# A nanobody against a cupin type-2 domain protein

The target was a cupin type-2 domain-containing protein from the Terrabacteria group.

Target sequence: MADQSLVMKITDVPMKEMANGKFRDVFQITDETFGPDTKISAGQVWLAPDNTEGHLDVHDQDEAFYIISGHAQYYSDGEFIDVEPGDTVYCPAGSKHTFYTSDETLHLFWLIAGQWTTELADIKEEVDKGWNVVDGTTGWHLG

Starting nanobody, numbered sequentially along the chain: EVQLVESGGGLVQAGGSLRLSCVASGITVEDSLLAWYRQPPGNERDWVATIFKDFIRYADSVKGRFTVSRDNAKNTLYLQMNSLEPEDTATYYCWDPLNEIWGQGTLVTVSS

Structure prediction before any mutation:
Amino acid sequence: MADQSLVMKITDVPMKEMANGKFRDVFQITDETFGPDTKISAGQVWLAPDNTEGHLDVHDQDEAFYIISGHAQYYSDGEFIDVEPGDTVYCPAGSKHTFYTSDETLHLFWLIAGQWTTELADIKEEVDKGWNVVDGTTGWHLG
Amino acid sequence: EVQLVESGGGLVQAGGSLRLSCVASGITVEDSLLAWYRQPPGNERDWVATIFKDFIRYADSVKGRFTVSRDNAKNTLYLQMNSLEPEDTATYYCWDPLNEIWGQGTLVTVSS
Repeated sequence: MADQSLVMKITDVPMKEMANGKFRDVFQITDETFGPDTKISAGQVWLAPDNTEGHLDVHDQDEAFYIISGHAQYYSDGEFIDVEPGDTVYCPAGSKHTFYTSDETLHLFWLIAGQWTTELADIKEEVDKGWNVVDGTTGWHLG
Repeated sequence: EVQLVESGGGLVQAGGSLRLSCVASGITVEDSLLAWYRQPPGNERDWVATIFKDFIRYADSVKGRFTVSRDNAKNTLYLQMNSLEPEDTATYYCWDPLNEIWGQGTLVTVSS
């Protein structure tokens, strides 16, 4: 018998801001919901304007990004590719990757094969510093 | 302050049944994402089940034997455990991942 479907509204989970002040995340499908054998993890990210720090994420799972709003530059292993709303990005396992922003907030959906983890991410130190729960409003309205 | 208090553990023979309770305060069980975990003696905590609104998901090891339910008037989450096996021996915990609150646990011992 197949398991139930779930609609996880953005307001069903807390919005968390990474200690660096540049990332706000909602974690909508994780091992907390689906157990440690989850086939996917998924959520959404808002990345503030002027993200130029070069902190790279890396993990041993494939990832897809869907660009909901904003214009940015996807970086992967030495390549820079402009992205815009409606684009889907395939990020292979092991790629060192990030998005650079200028004058717009980038809003995207992310999907990772398996559990979301931080053990292999270049930004692990920022994640390990912790997350702050913010007022539960969506995204940023940064100047 | 969020608090979760488990009860209902005890000694039960293999093949038997037991119902655990998790009484919540500071949150509304009806509206909350909550989970059951268990910690077998000398082992790490294992996920058992998650409930959120009408969504319920079980670990493969308990599927078909365990049922999660709640009583909204009592703000209580239940775990009905049937066809118990010695491998189900563990301390069972109620977990609120969004507030990061564990209950104190209740011990279930299944004898053969």

Nothing here was measured: every structure and every effect on binding came from a prediction model.

## CDR2 and the target's N-terminal stretch

We began with F55T/E100W, and predicted binding was reduced. In the binder's CDR2, Phe55 had rested against target Gln4, Ser5, Leu6 and Phe34, while Glu100 in CDR3 only grazed target Lys16. The variant could not be placed reliably. Threonine may have been too small to replace the ring, though the tryptophan could also have been responsible.

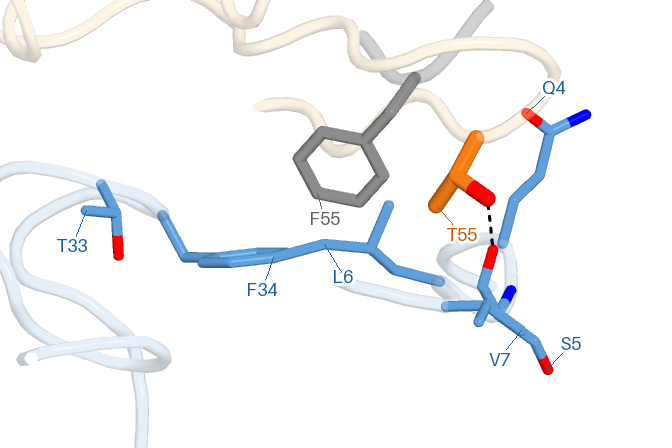
F55T beside target Gln4, Ser5, Leu6 and Phe34, with the old side chain gray, the new one orange and target residues blue. These views use one predicted model apiece and draw its polar contacts as dashes; the text goes by what most predictions agree on, which may be fewer bonds.

D54E/R57S, also in CDR2, was predicted to be harmful. Binder Asp54 had made a backbone hydrogen bond to target Gln4. Arg57 had formed a salt bridge with target Asp3, leaned on target Phe34 and hydrogen-bonded to its backbone. Serine has neither that reach nor that charge, which may explain why no dependable complex emerged.

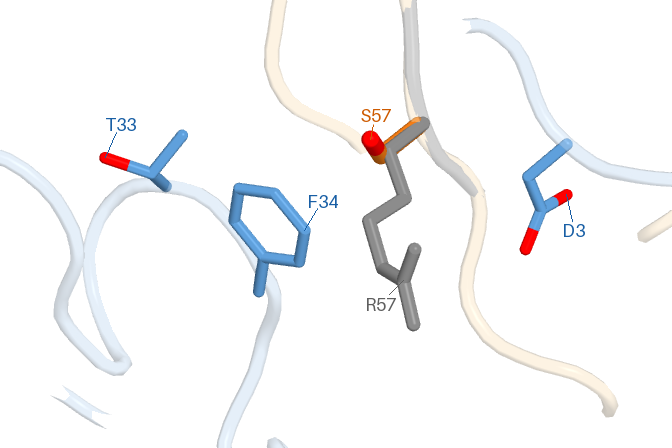
R57S, overlaid on the earlier pose, near target Asp3, Thr33 and Phe34.

F52W/K53S came out behind the starting design in the prediction. These CDR2 mutations enlarged a ring that touched target Met8 and Asp12 and removed a lysine paired with Asp12. The binding mode became uncertain, so crowding could not be distinguished from the loss of charge.

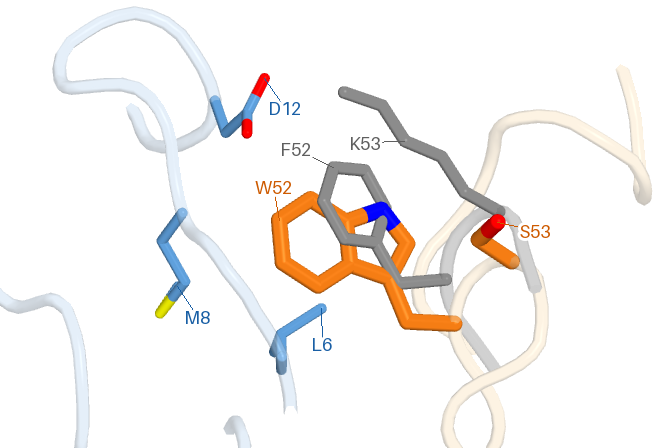
F52W/K53S near target Leu6, Met8 and Asp12.

D54R/R57Y was predicted to weaken binding. Again the placement was unreliable. Tyrosine could not reproduce arginine's salt bridge to target Asp3, and a positive charge at binder position 54 evidently did not compensate.

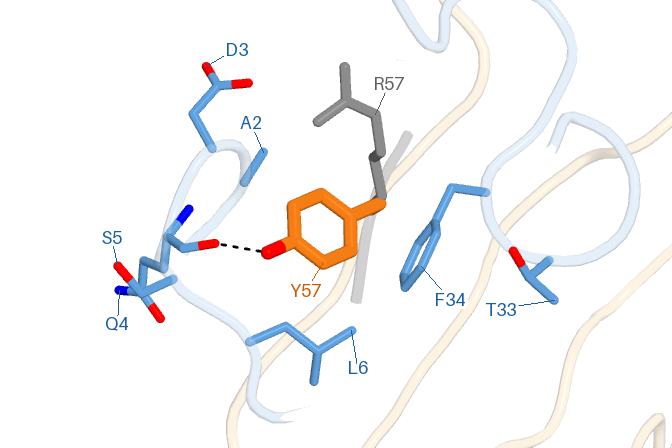
R57Y near target Asp3, Gln4, Leu6 and Phe34.

## Around target Glu32, Thr33 and Phe34

I56S/P97I was predicted to be beneficial and became the running best. In CDR2, Ile56 had bonded to target Gln4 through its backbone, whereas serine only brushed that residue. In CDR3, Pro97 had lain against target Glu32, and isoleucine made light contact with target Pro14, Glu32 and Thr33.

The gains appeared nearby: binder Trp95 met target Glu32, and binder Glu100 formed a salt bridge with target Lys16. Meanwhile, binder Phe52 left target Met8, and binder Lys53 lost its bridge to Asp12. Removing proline may have let CDR3 settle differently, but neither mutation was tested alone.

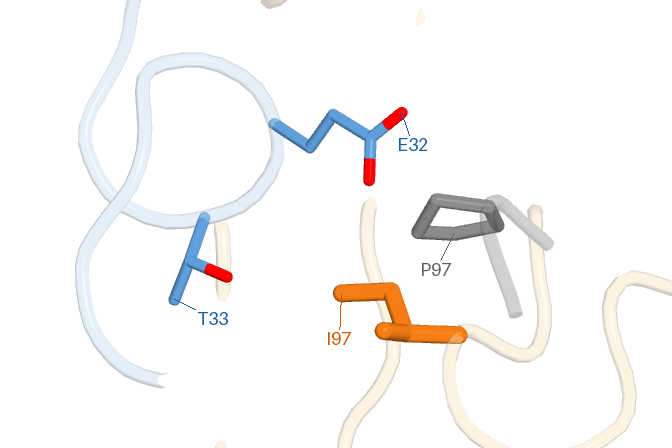
P97I beside target Glu32 and Thr33.

On that background, F55V/R57L was predicted to be strongly deleterious. Both binder residues had touched target Phe34, and their smaller aliphatic replacements left no trustworthy complex. Hydrophobicity alone was apparently no substitute for the ring and the charged, hydrogen-bonding arginine together.

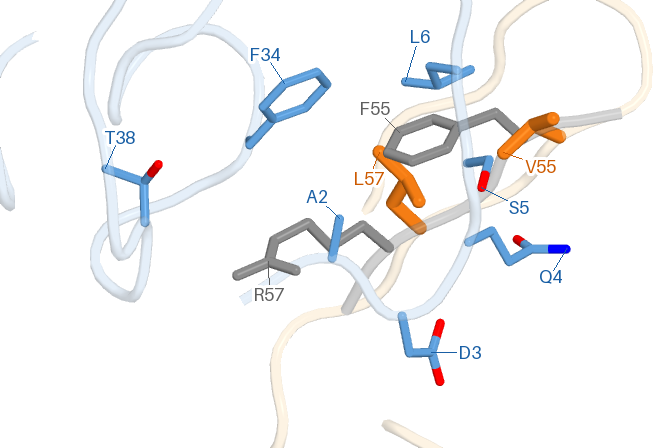
F55V/R57L near target Asp3, Gln4, Leu6 and Phe34.

With T50L, predicted binding was improved, and this CDR2 mutation was carried forward. Threonine had touched target Thr33 and hydrogen-bonded to its backbone. Leucine reached target Phe34 instead, while the binder's framework Trp47 took up a hydrogen bond to the Thr33 backbone. Binder Phe55 also gained contact with target Ser5, and Ile97 with Thr33, although Arg57 lost its bridge to Asp3. The likely advantage was a nonpolar neighbor for Phe34 without leaving the Thr33 backbone unpartnered.

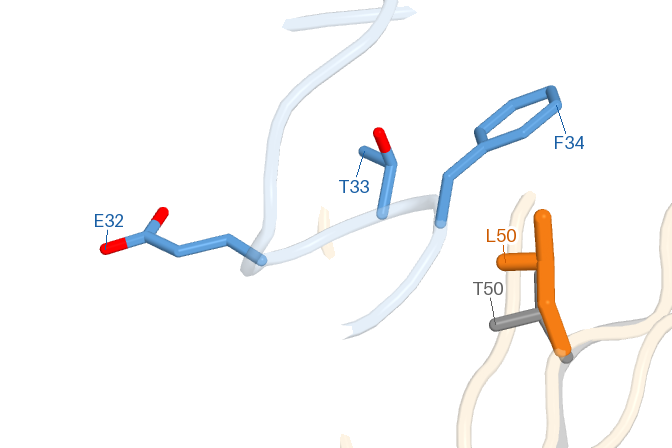
T50L beside target Glu32, Thr33 and Phe34.

F55Q came out far behind the new running best in the prediction. Swapping the ring for a flexible, polar amide was enough to make the binding mode uncertain. This single mutation suggested that target Leu6 and Phe34 needed a substantial nonpolar partner.

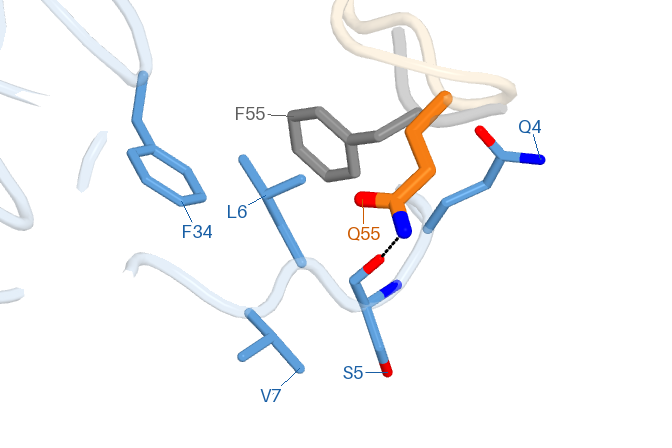
F55Q near target Gln4, Ser5, Leu6 and Phe34.

## CDR3 and CDR2 across the interface

D54K/L98W was predicted to weaken binding greatly. Binder Lys54 kept the backbone bond to target Gln4. In CDR3, Leu98 had covered target Asp12, Val13 and Pro14, and tryptophan extended this to Thr11. Elsewhere, however, binder Tyr37 lost its hydrogen bond to the target Glu32 backbone, Trp47 switched its bond from Thr33 to Glu32, and Leu50 left Phe34. Extra local contact seemed to come at the expense of the central fit.

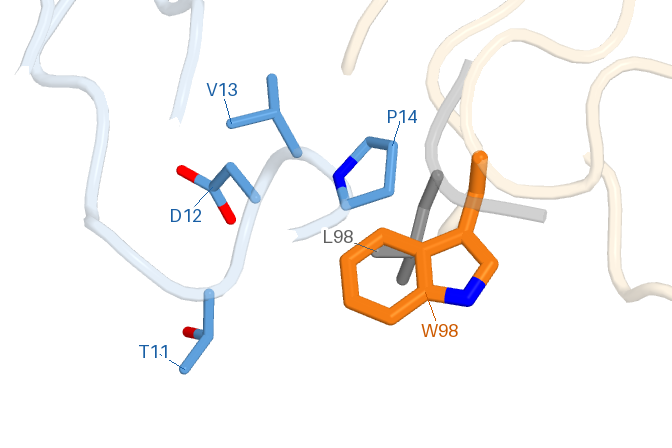
L98W against target Thr11, Asp12, Val13 and Pro14.

F55W/L98E was predicted to be deleterious. The nanobody adopted a different pose, with Trp55 against target Gln73, Phe80 and Tyr100. Binder Glu98 hydrogen-bonded to target Tyr75 but sat near the like-charged Asp77. At the original site, a glutamate would have faced target Asp12 and a nonpolar patch, which may have encouraged the move.

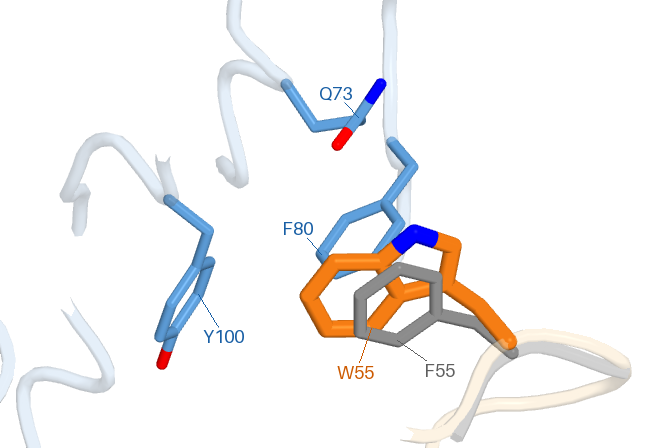
F55W, with the old binder overlaid on the new pose, near target Gln73, Phe80 and Tyr100.

For F52W/E100W, predicted binding was sharply reduced. Binder Phe52 had been touching target Leu6 and Asp12, while Glu100 lay against target Pro14 and paired with Lys16. The tryptophans added bulk and removed that charge pairing, and no reliable arrangement was found.

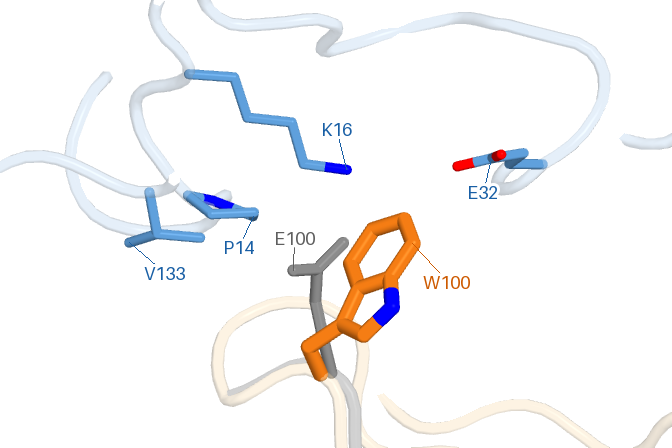
E100W, overlaid on the earlier pose, near target Pro14, Lys16 and Glu32.

D54Y/R57Y was predicted to be very harmful. In the running best, binder Arg57 still held target Phe34 and now formed its salt bridge with Asp37. Tyrosine could not supply the charge, a plausible reason for the uncertain placement, though the mutation at position 54 might have contributed.

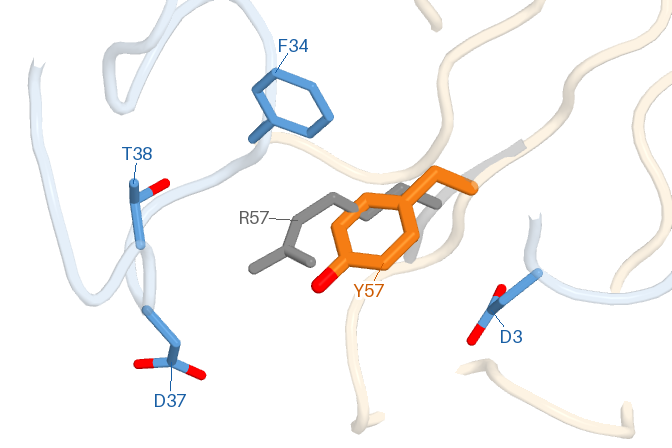
R57Y near target Asp3, Phe34 and Asp37.

R57L/L98V fell far behind in the prediction, again without a settled binding mode. Leucine could offer neither arginine's side-chain hydrogen bonding nor its pairing with target Asp37. Valine also shortened the binder side chain that had spanned target Asp12 to Pro14.

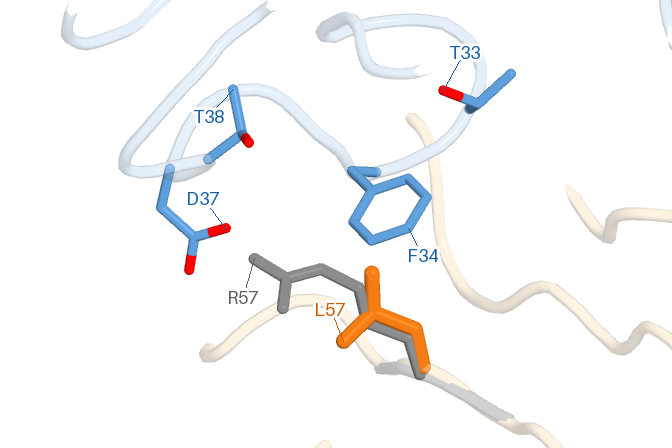
R57L, overlaid on the earlier pose, near target Phe34, Asp37 and Thr38.

## CDR1 and the patch from target Met8 to Lys16

L33F/F55M was predicted to weaken binding substantially. In CDR1, Leu33 had only skimmed the target, whereas phenylalanine pressed against target Met8, Val13, Thr33 and Phe34. Binder Met55 kept most of the old ring's partners but lost target Ser5. Binder Lys53 gained contact with target Leu6 and the Val7 backbone, yet Trp47 lost its packing against Thr33, and Ser56 lost a backbone bond it had formed with Gln4. Filling one space may have loosened the contacts around it.

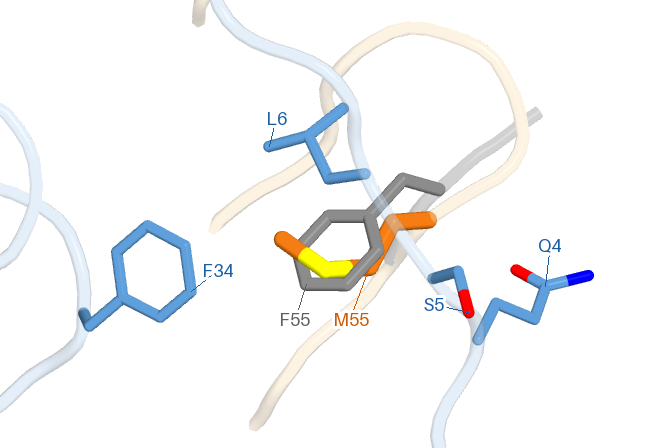
F55M against target Gln4, Ser5, Leu6 and Phe34.

L33I/L98I was predicted to be highly deleterious, conservative as it looked. Binder Ile33 only grazed target Asp12 and Val13, and Ile98 retained Pro14 alone. As with D54K/L98W, binder Tyr37 lost its bond to target Glu32, Trp47 switched to Glu32, and Leu50 left Phe34, this time for Thr33. Side-chain shape probably mattered, since isoleucine branches closer to the backbone than leucine.

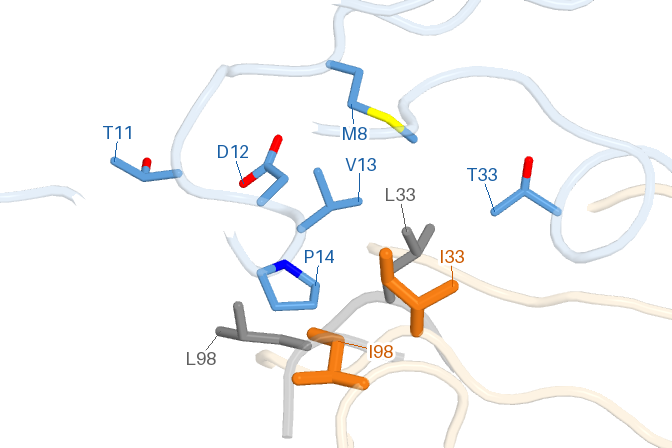
L33I/L98I near target Met8, Asp12, Val13 and Pro14.

With L98F/E100R, predicted binding was greatly reduced, and the complex could not be modelled convincingly. A rigid ring replaced the leucine over target Val13 and Pro14. Arginine put a positive charge where glutamate had paired with target Lys16, so repulsion was one likely contributor.

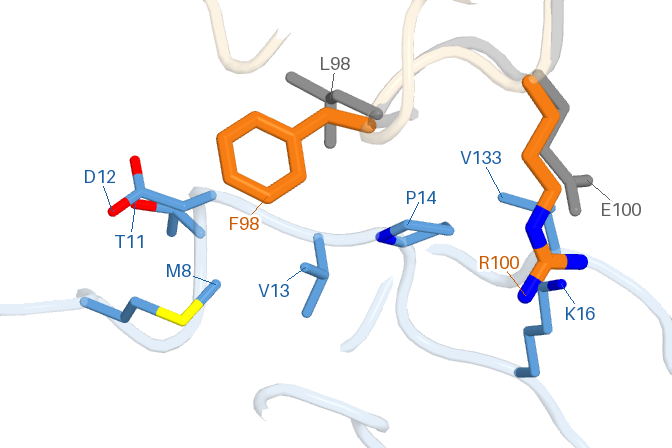
L98F/E100R, overlaid on the earlier pose, near target Asp12, Val13, Pro14 and Lys16.

F52K/I97V was predicted to be helpful and became the running best. Binder Lys52 preserved phenylalanine's contacts with target Leu6 and Asp12 and added a salt bridge to Asp12. Binder Val97 stayed against target Thr33, which Leu50 now touched too. Lysine plausibly suited this spot by offering both a hydrocarbon stem and a charged tip, although its contribution was not separated from valine's.

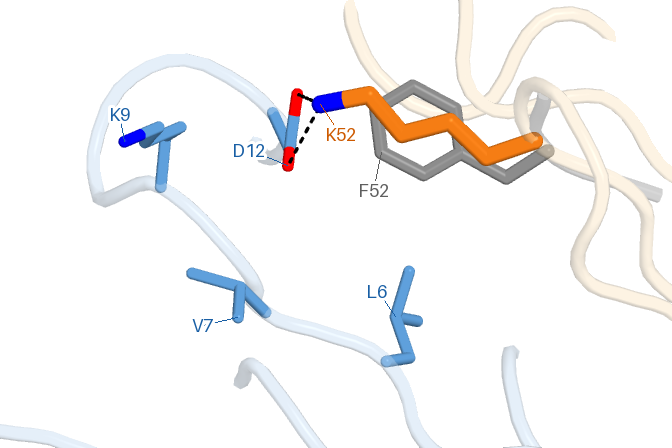
F52K near target Leu6, Lys9 and Asp12.

E100Y came out behind that design in the prediction. The binder's tyrosine lay against target Pro14 and Lys16 and hydrogen-bonded to Glu32, but the salt bridge to Lys16 was gone. The charge pairing was apparently worth more than the new contacts.

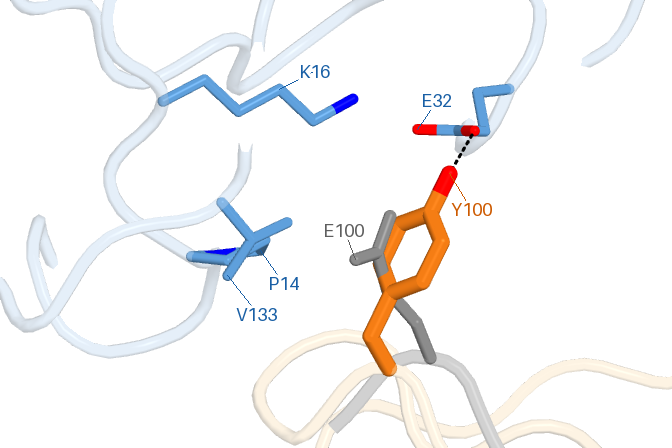
E100Y near target Pro14, Lys16 and Glu32.

## What the target wants from a binder

The best design overall carried T50L/F52K/I56S/P97V. It came out far ahead of the start in the prediction, with a confidently modelled interface.

Its sequence: EVQLVESGGGLVQAGGSLRLSCVASGITVEDSLLAWYRQPPGNERDWVALIKKDFSRYADSVKGRFTVSRDNAKNTLYLQMNSLEPEDTATYYCWDVLNEIWGQGTLVTVSS

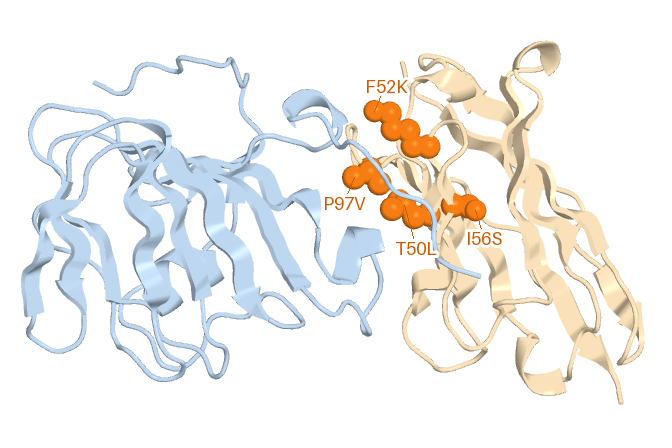
The final complex, with the target pale blue, the binder pale orange and side chains that differ from the start as orange spheres.

The predictions favored a nonpolar core around target Leu6, Thr33 and Phe34, built from binder Trp47, Leu50 and Phe55. Hydrogen bonds framed it: binder Tyr37, Trp47 and Arg57 reached the backbones of target Glu32, Thr33 and Phe34, respectively, while binder Asp54 and Ser56 held target Gln4. In CDR3, they favored Trp95 against target Glu32, a compact valine at position 97 against Thr33, and leucine at 98 over Asp12 and Val13.

Around the core, they favored complementary charges: binder Lys52 with target Asp12, Arg57 with Asp37, and Glu100 with Lys16.

They disfavored a polar glutamine in place of Phe55 and a neutral tyrosine in place of Glu100. Every variant that replaced binder Leu33, Asp54, Arg57 or Leu98 also fell behind, although those mutations always came in pairs. Above all, the predictions argued against adding bulk for extra contact when it cost a salt bridge or disturbed the fit along target Glu32 to Phe34.